The surface this nanobody covered was mostly helical, a hydrophobic patch bordered by charged side chains, on the serine/threonine-protein kinase RsbW from Pseudonocardiaceae. Nothing here was measured; every structure and outcome was predicted.

The target sequence: MTVSQPDSTSEPAIPPVEVRIAATAVQISVVRAVAADLAMREDFDLDAIADLKLAVDEVCSTLVRLAAPGVVLSCEFRPGAGEITVRAGVLSASETLPRKDSFGWQVLTTLADSVQASVESAQDGFHLVRIELAKRSNSVVGG

The starting nanobody: DVQLVESGGGLVQPGGSLRLSCAASESIISGYMMAWYRQGPGEQRELVAVINSEGISGYADSVKGRFTISRDNAKNMVYLLMSNLRPEDTAVYYCNRDPNFPWGQGTQVTVSS

The two are predicted to dock like this:
């Protein structure tokens, strides 16, 4: 007997997972571990799992470098339909977007299927910097 | 006082193999994601492979299945094993870490029939 929750979104059976950590480099491995577990549960192939883990490492590293002192890094995972979407963000004292000619951005665009960044004003003098990526499983493609 | 030094390039026939090495004198590699890039004539430098500090690797689609990146943290080395080489793999190959770290001289790989 399967139990489906009443729908809070359109249909994924898997609820989103949010991880909140101190925005420091030492905490990034926690986020990566969650990404790996979710990708394995979604039957991603080994290449896609490795790509997602590396992309999440890079998203988190970029946001840690942009983060204001003492803030939280929030990372939300939304698995479903052969895809995982990751939305991560921090508060920054700067309105600087991640540089698209950087090593980190090149890693993201090489490994993820889509990547976007945004900045918006949050509170006096602070800005919410977000990076969103999506990674699809390769396992359903013939040939 | 730390520099990245690429070596192992050369001239090979299509279908051949080469193993590139990236050396660093200190722990500048340890703890960092490392990458191999290549730059063909008149082209921008493109990322081809990455490896994090724990050995998880990823590849550009153009080299997936043919190239293997690896690391030896005890020796401060990163490697790129290139198999089934094609003429379009002709380039100067570089390794690096974060974008503020100085680039090495690179090592030339030429794939020619």
């Amino acid at each position: 007997m399967t139990v489906s929750q009443p729908d809070s979104t359109s249909e994924p059976a898997i609820p989103p997972v949010e991880v909140r950590i101190a925005a420091t480099a030492v905490q990034i491995s926690v986020v990566r571990a969650v990404a790996a577990d979710l990708a394995m549960r979604e039957d991603f192939d080994l290449d896609a799992i490795a790509d997602l883990k590396l992309a999440v490492d890079e998203v988190c590293s970029t946001l840690v470098r942009l983060a204001a002192p003492g803030v939280v890094l929030s990372c939300e995972f939304r698995p479903g339909a052969g895809e995982i979407t990751v939305r991560a963000g921090v508060l920054s004292a700067s309105e600087t977007l991640p540089r698209k000619d950087s090593f980190g951005w090149q890693v993201l665009t090489t490994l993820a299927d889509s990547v976007q960044a945004s900045v918006e004003s949050a509170q006096d003098g602070f800005h919410l910097v977000r990076i969103e990526l999506a990674k699809r499983s390769n396992s359903v493609v013939g040939g | 006082d730390v520099q990245l030094v690429e070596s192992g390039g050369g001239l090979v026939q299509p279908g051949g193999s080469l193993r590139l090495s990236c050396a660093a004198s200190e722990s500048i590699i340890s703890g960092y994601m490392m990458a191999w890039y290549r730059q063909g004539p008149g082209e921008q430098r493109e990322l081809v492979a990455v490896i994090n500090s724990e050995g998880i690797s990823g590849y550009a689609d153009s080299v997936k299945g043919r190239f293997t990146i690896s690391r030896d943290n005890a020796k401060n080395m990163v490697y790129l094993l290139m198999s089934n080489l094609r003429p379009e793999d002709t380039a100067v190959y570089y390794c690096n870490r974060d974008p503020n770290f100085p680039w090495g001289q690179g090592t030339q790989v030429t794939v020619s029939s």

Numbering ran sequentially along each chain, with no antibody scheme. At the outset, binder M33, A35, Y37, L47 and P99 surrounded target F103. In CDR2, N52 and I56 lay against target L54, while framework K64 paired with target D51. Each round mutated the working design, the best binder so far, and only improvements were carried forward.

We began with E54→V, at a CDR2 glutamate with no steady target contact. Per the model, it probably impaired recognition. Valine only grazed target R32 and D57, and binder Y37 and L47 slipped off target F103, which may explain the loss.

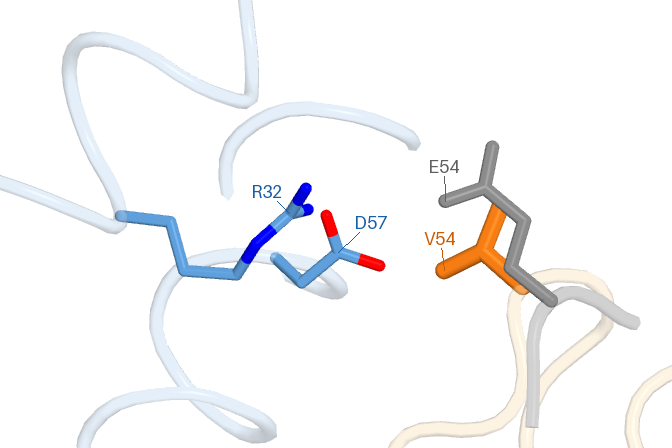
E54→V near target R32 and D57, with the old side chain gray, the new one orange and target residues blue. Only one of the repeated predictions is pictured each time, with dashes for its possible hydrogen bonds; a bond that most other predictions lack is treated as absent in the text.

Next came S57→A, where a CDR2 serine brushed target A50 and L54. Against the working design, its predicted binding was superior, and it was kept. Alanine made the same light contacts, which left the gain unexplained.

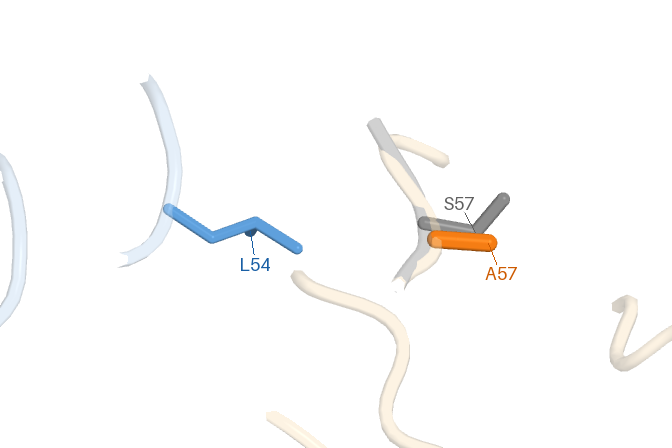
S57→A near target L54.

Round three was N52→T + G58→Y in CDR2. The asparagine had rested on target L54, and the glycine had skimmed target D51, L54 and L111. The model said the pair greatly weakened the interface. No reliable pose emerged, and neither mutation could be blamed alone.

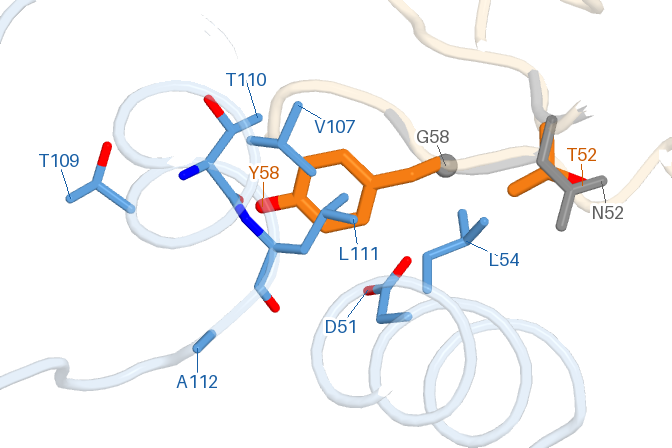
N52→T + G58→Y laid onto the earlier pose, near target D51, L54, T110 and L111.

G58→L then changed only that lightly touching glycine. Set against the working design, it was a far weaker binder in the prediction. Again no pose could be trusted; perhaps this position had no room for bulk, or needed glycine's backbone freedom.

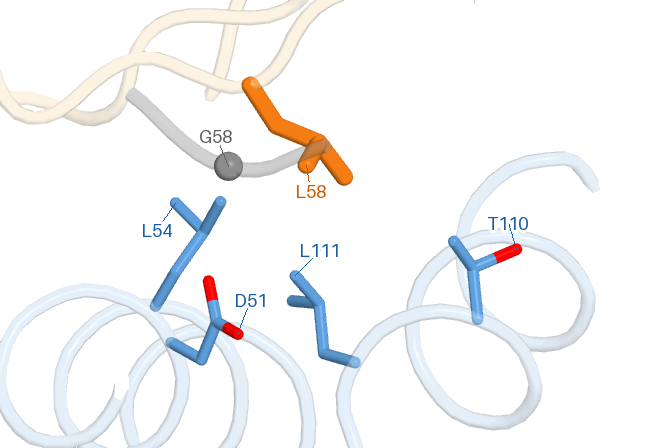
G58→L near target D51, L54, T110 and L111.

Round five brought I28→T + N100→D. The CDR1 isoleucine had no regular partner, and the CDR3 asparagine grazed target R99. The pair was expected to leave the nanobody better able to bind, and both were kept. Neither new residue held a steady contact, but binder N52 gained a hydrogen bond to target D57 and the packing around target F103 shifted, suggesting an indirect benefit.

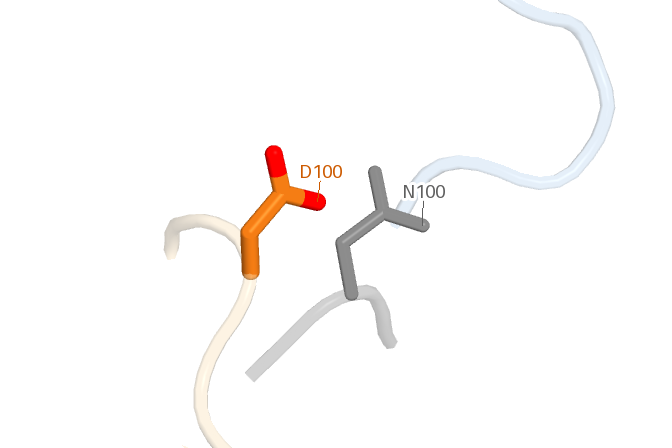
N100→D, with the old binder laid onto the new pose and no target residue close enough to draw.

S53→D followed, at a CDR2 serine with no lasting target contact. Per the model, recognition probably stayed intact, and the working design was unchanged. Aspartate found no partner either, presumably why the added charge mattered little.

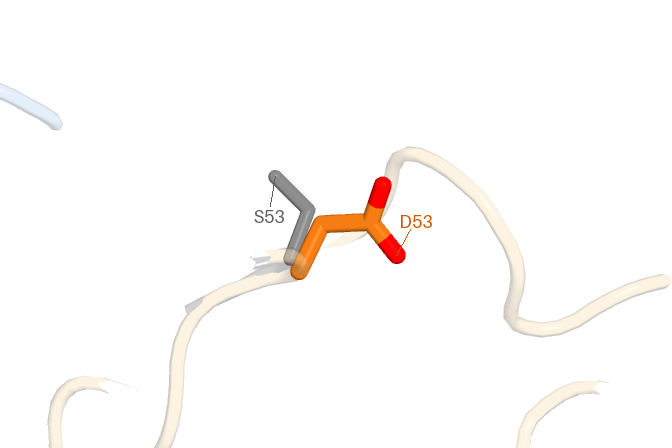
S53→D, with no target residue close enough to draw.

Round seven tried I56→Y, where the CDR2 isoleucine lay against target A50 and L54. Computed binding proved far inferior to the working design's. Tyrosine leaned on target R32 and K53 instead, apparently trading a snug hydrophobic fit for the charged rim.

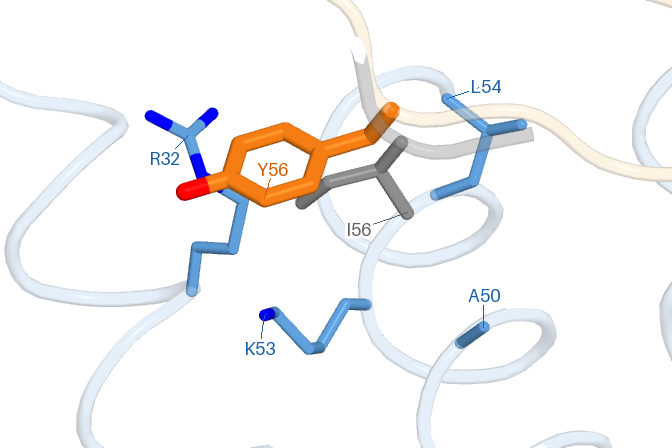
I56→Y among target R32, A50, K53 and L54.

Then came M33→L + P99→F. The CDR1 methionine had pressed on target F103 and V107, and the CDR3 proline just reached target R65. The model said the interface weakened sharply. Phenylalanine settled against R65, while leucine kept F103 but lost V107. A shorter, branched side chain may have fitted poorly, though this round could not separate the two mutations.

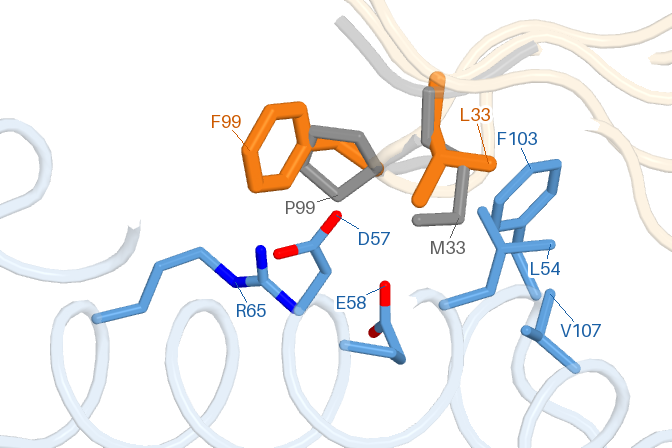
M33→L + P99→F near target L54, R65, F103 and V107.

Round nine was N52→R + P99→A. The asparagine had contacted target L54 and hydrogen-bonded to target D57; the proline had brushed target R65. The variant was predicted to be a much weaker binder than the working design. Arginine formed a salt bridge with D57 but approached the positive target R32, a possible source of repulsion. Alanine scarcely reached target F103.

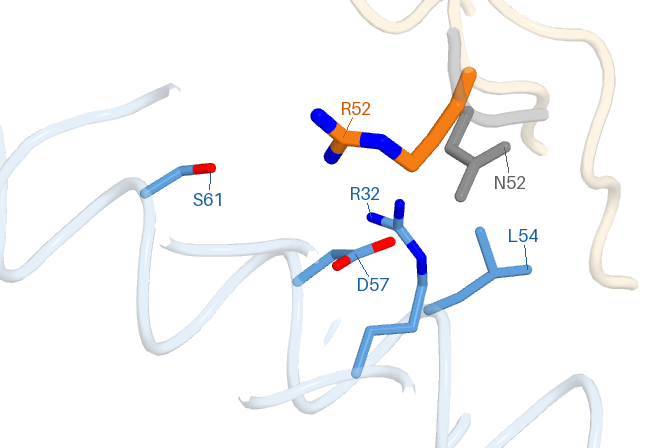
N52→R near target R32, L54, D57 and S61.

N52→R was next made alone, replacing the same partner of target L54 and D57. It was expected to leave the nanobody far less able to bind. It gave no dependable pose, but arginine by itself sufficed for a large loss. Threonine had also been in a losing variant, so asparagine's size and hydrogen bonding may both have mattered.

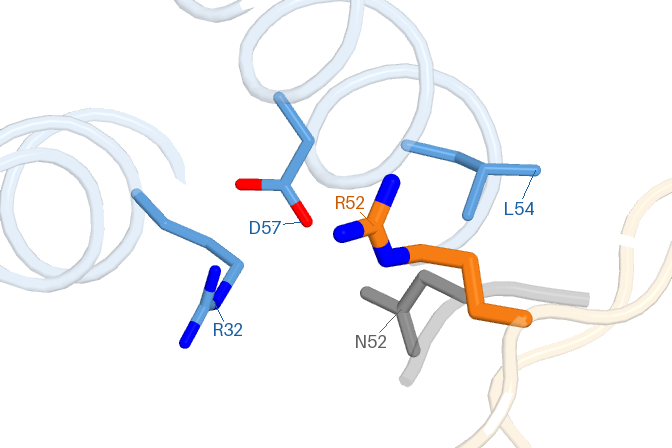
N52→R near target R32, L54 and D57.

Round eleven combined I56→L + G58→Y, at the isoleucine on target A50 and L54 and the glycine skimming target D51, L54 and L111. Per the model, recognition probably suffered badly. Leucine retained only L54. Tyrosine lay on target T110 and L111, while binder L47 lost target V107 and T110, and binder K64 lost its salt bridge. The ring may have crowded out these framework contacts.

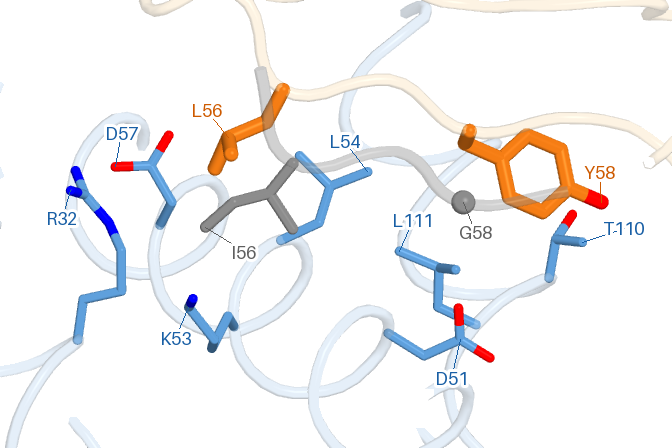
I56→L + G58→Y near target D51, L54, T110 and L111.

A57→S restored the original serine where alanine brushed target A50 and L54. Predicted binding was about the same as the working design's, so alanine stayed. The contacts were unchanged, and any advantage of alanine seemed to depend on the surrounding sequence.

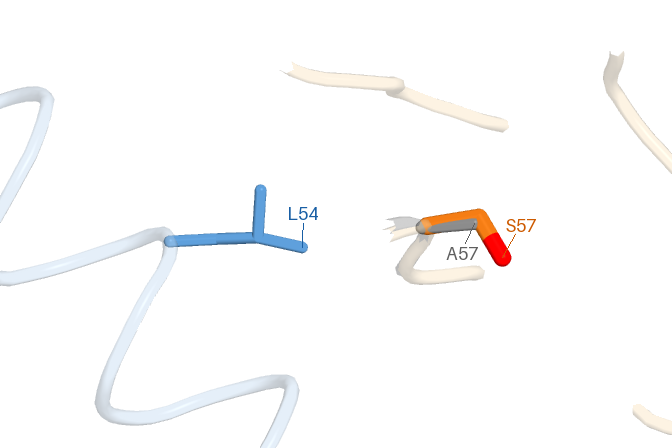
A57→S near target L54.

Round thirteen was A35→S, at a CDR1 alanine tucked against target F103. The model said this severely weakened the interface. Serine still met F103, but binder D98 no longer did. A hydroxyl is costly to bury without a partner, and probably suited this aromatic neighbor poorly.

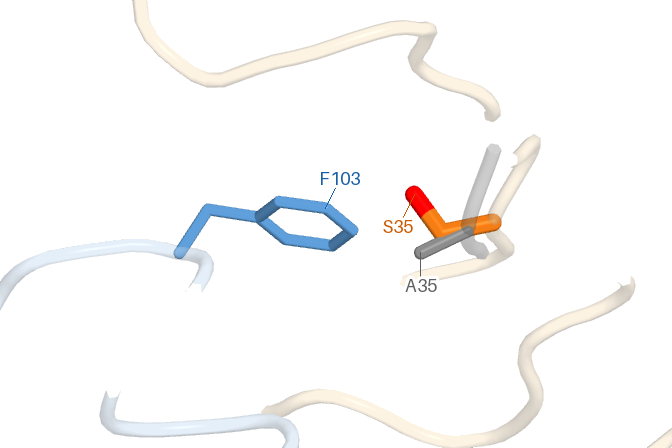
A35→S beside target F103.

E54→S returned to the CDR2 glutamate, which by now formed a salt bridge with target R32. Set against the working design, it was computed to be a far weaker binder. Serine made no steady contact. Since valine had lost even before that bridge was established, the negative charge may have helped at a distance too.

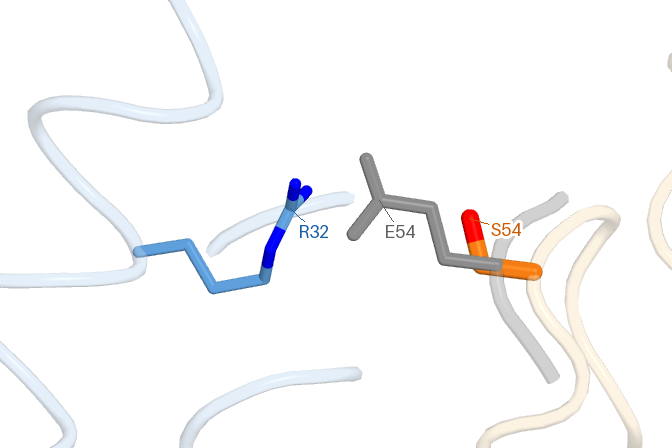
E54→S near target R32.

Round fifteen tried Y32→G + D98→Q. The CDR1 tyrosine had no stable target contact; the CDR3 aspartate paired with target R65, touched target F103 and sat near the like-charged target E58. The variant was expected to be much less able to bind. Its pose changed, putting glutamine on target A50, K53 and L54, and glycine faintly against target D47 and D51. The tyrosine might have supported the binder's loops, but it was never changed alone.

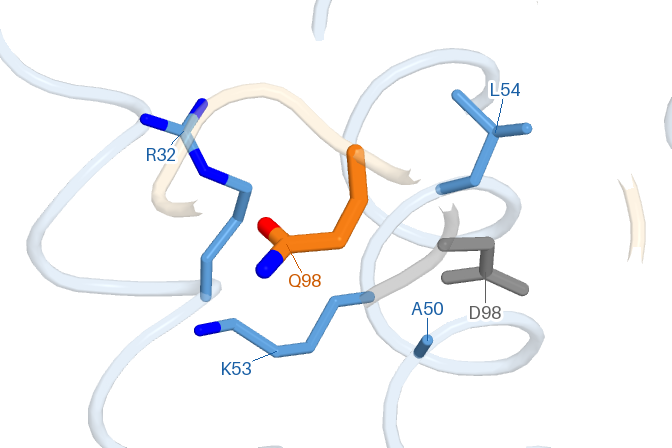
D98→Q near target R32, A50, K53 and L54, with the old binder laid onto the new pose.

Next was V50→G, at a CDR2 valine in light contact with target L54, F103, V107 and L111. Per the model, it probably impaired recognition severely. Glycine grazed only L54, likely leaving a hollow over the hydrophobic patch.

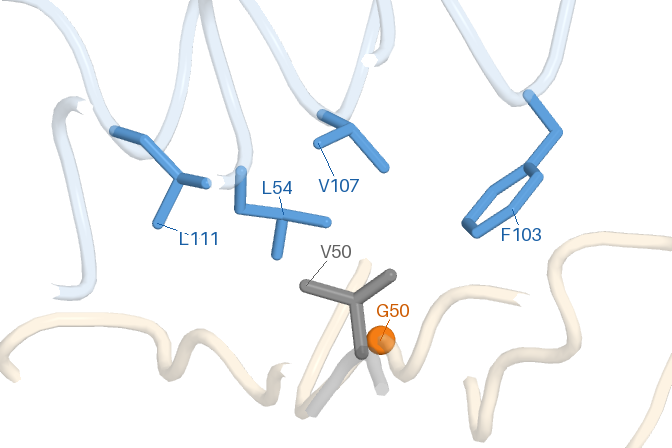
V50→G among target L54, F103, V107 and L111.

A35→T + V50→T changed both the alanine on target F103 and that valine above the hydrophobic patch. Compared with the working design, predicted binding was far inferior. No convincing pose was available to explain it, although two hydroxyls in a nonpolar region were a plausible cause.

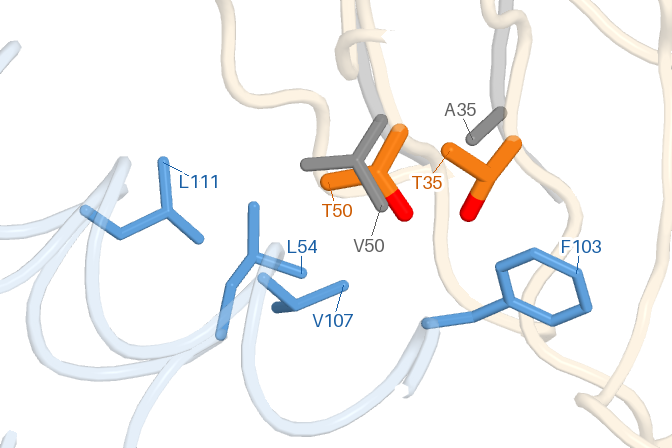
A35→T + V50→T near target L54, F103, V107 and L111.

Round eighteen brought D98→Q + P99→F in CDR3. The aspartate had bridged to target R65 and touched target F103, close to target E58; the proline had only grazed R65. The model said the pair strengthened the interface, and both were kept. Glutamine gave up the salt bridge, held F103 and hydrogen-bonded to E58, while phenylalanine lay against R65. Relief of charge repulsion and aromatic packing on arginine could both have contributed. Each mutation had lost with another partner, so either those partners did the harm or these two needed each other.

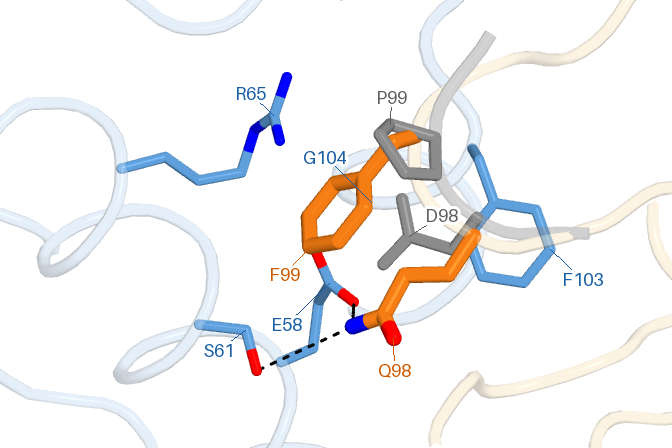
D98→Q + P99→F near target E58, S61, R65 and F103.

The best design overall therefore carried I28→T + S57→A + D98→Q + P99→F + N100→D. It had a confidently modelled interface and was predicted to bind far better than the start.

Its sequence: DVQLVESGGGLVQPGGSLRLSCAASESTISGYMMAWYRQGPGEQRELVAVINSEGIAGYADSVKGRFTISRDNAKNMVYLLMSNLRPEDTAVYYCNRQFDFPWGQGTQVTVSS

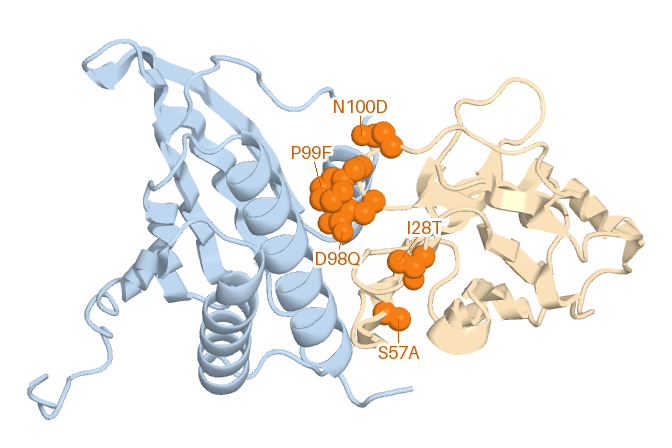
The whole final complex, with the target pale blue, the binder pale orange and side chains that differ from the start as orange spheres.

So what did this target want? The predictions favored hydrophobic cover for target F103, L54 and V107, supplied by a flexible methionine at binder position 33, a small alanine at 35, aromatic Y37, and aliphatic L47, V50 and I56. Around that core, they favored matched polar partners: binder N52 with target D57, binder E54 with target R32, and binder K64 with target D51. In CDR3 they preferred a neutral amide at 98 facing target E58, together with an aromatic ring at 99 on target R65. In that setting, binder D100 also hydrogen-bonded to the backbone of target F103.

The predictions tolerated the small changes tried at binder positions 53 and 57. They argued against bulk in place of G58, tyrosine at 56, arginine at 52, losing the acid at 54, removing the side chain at 50, and putting a hydroxyl at 35 against the target's phenylalanine.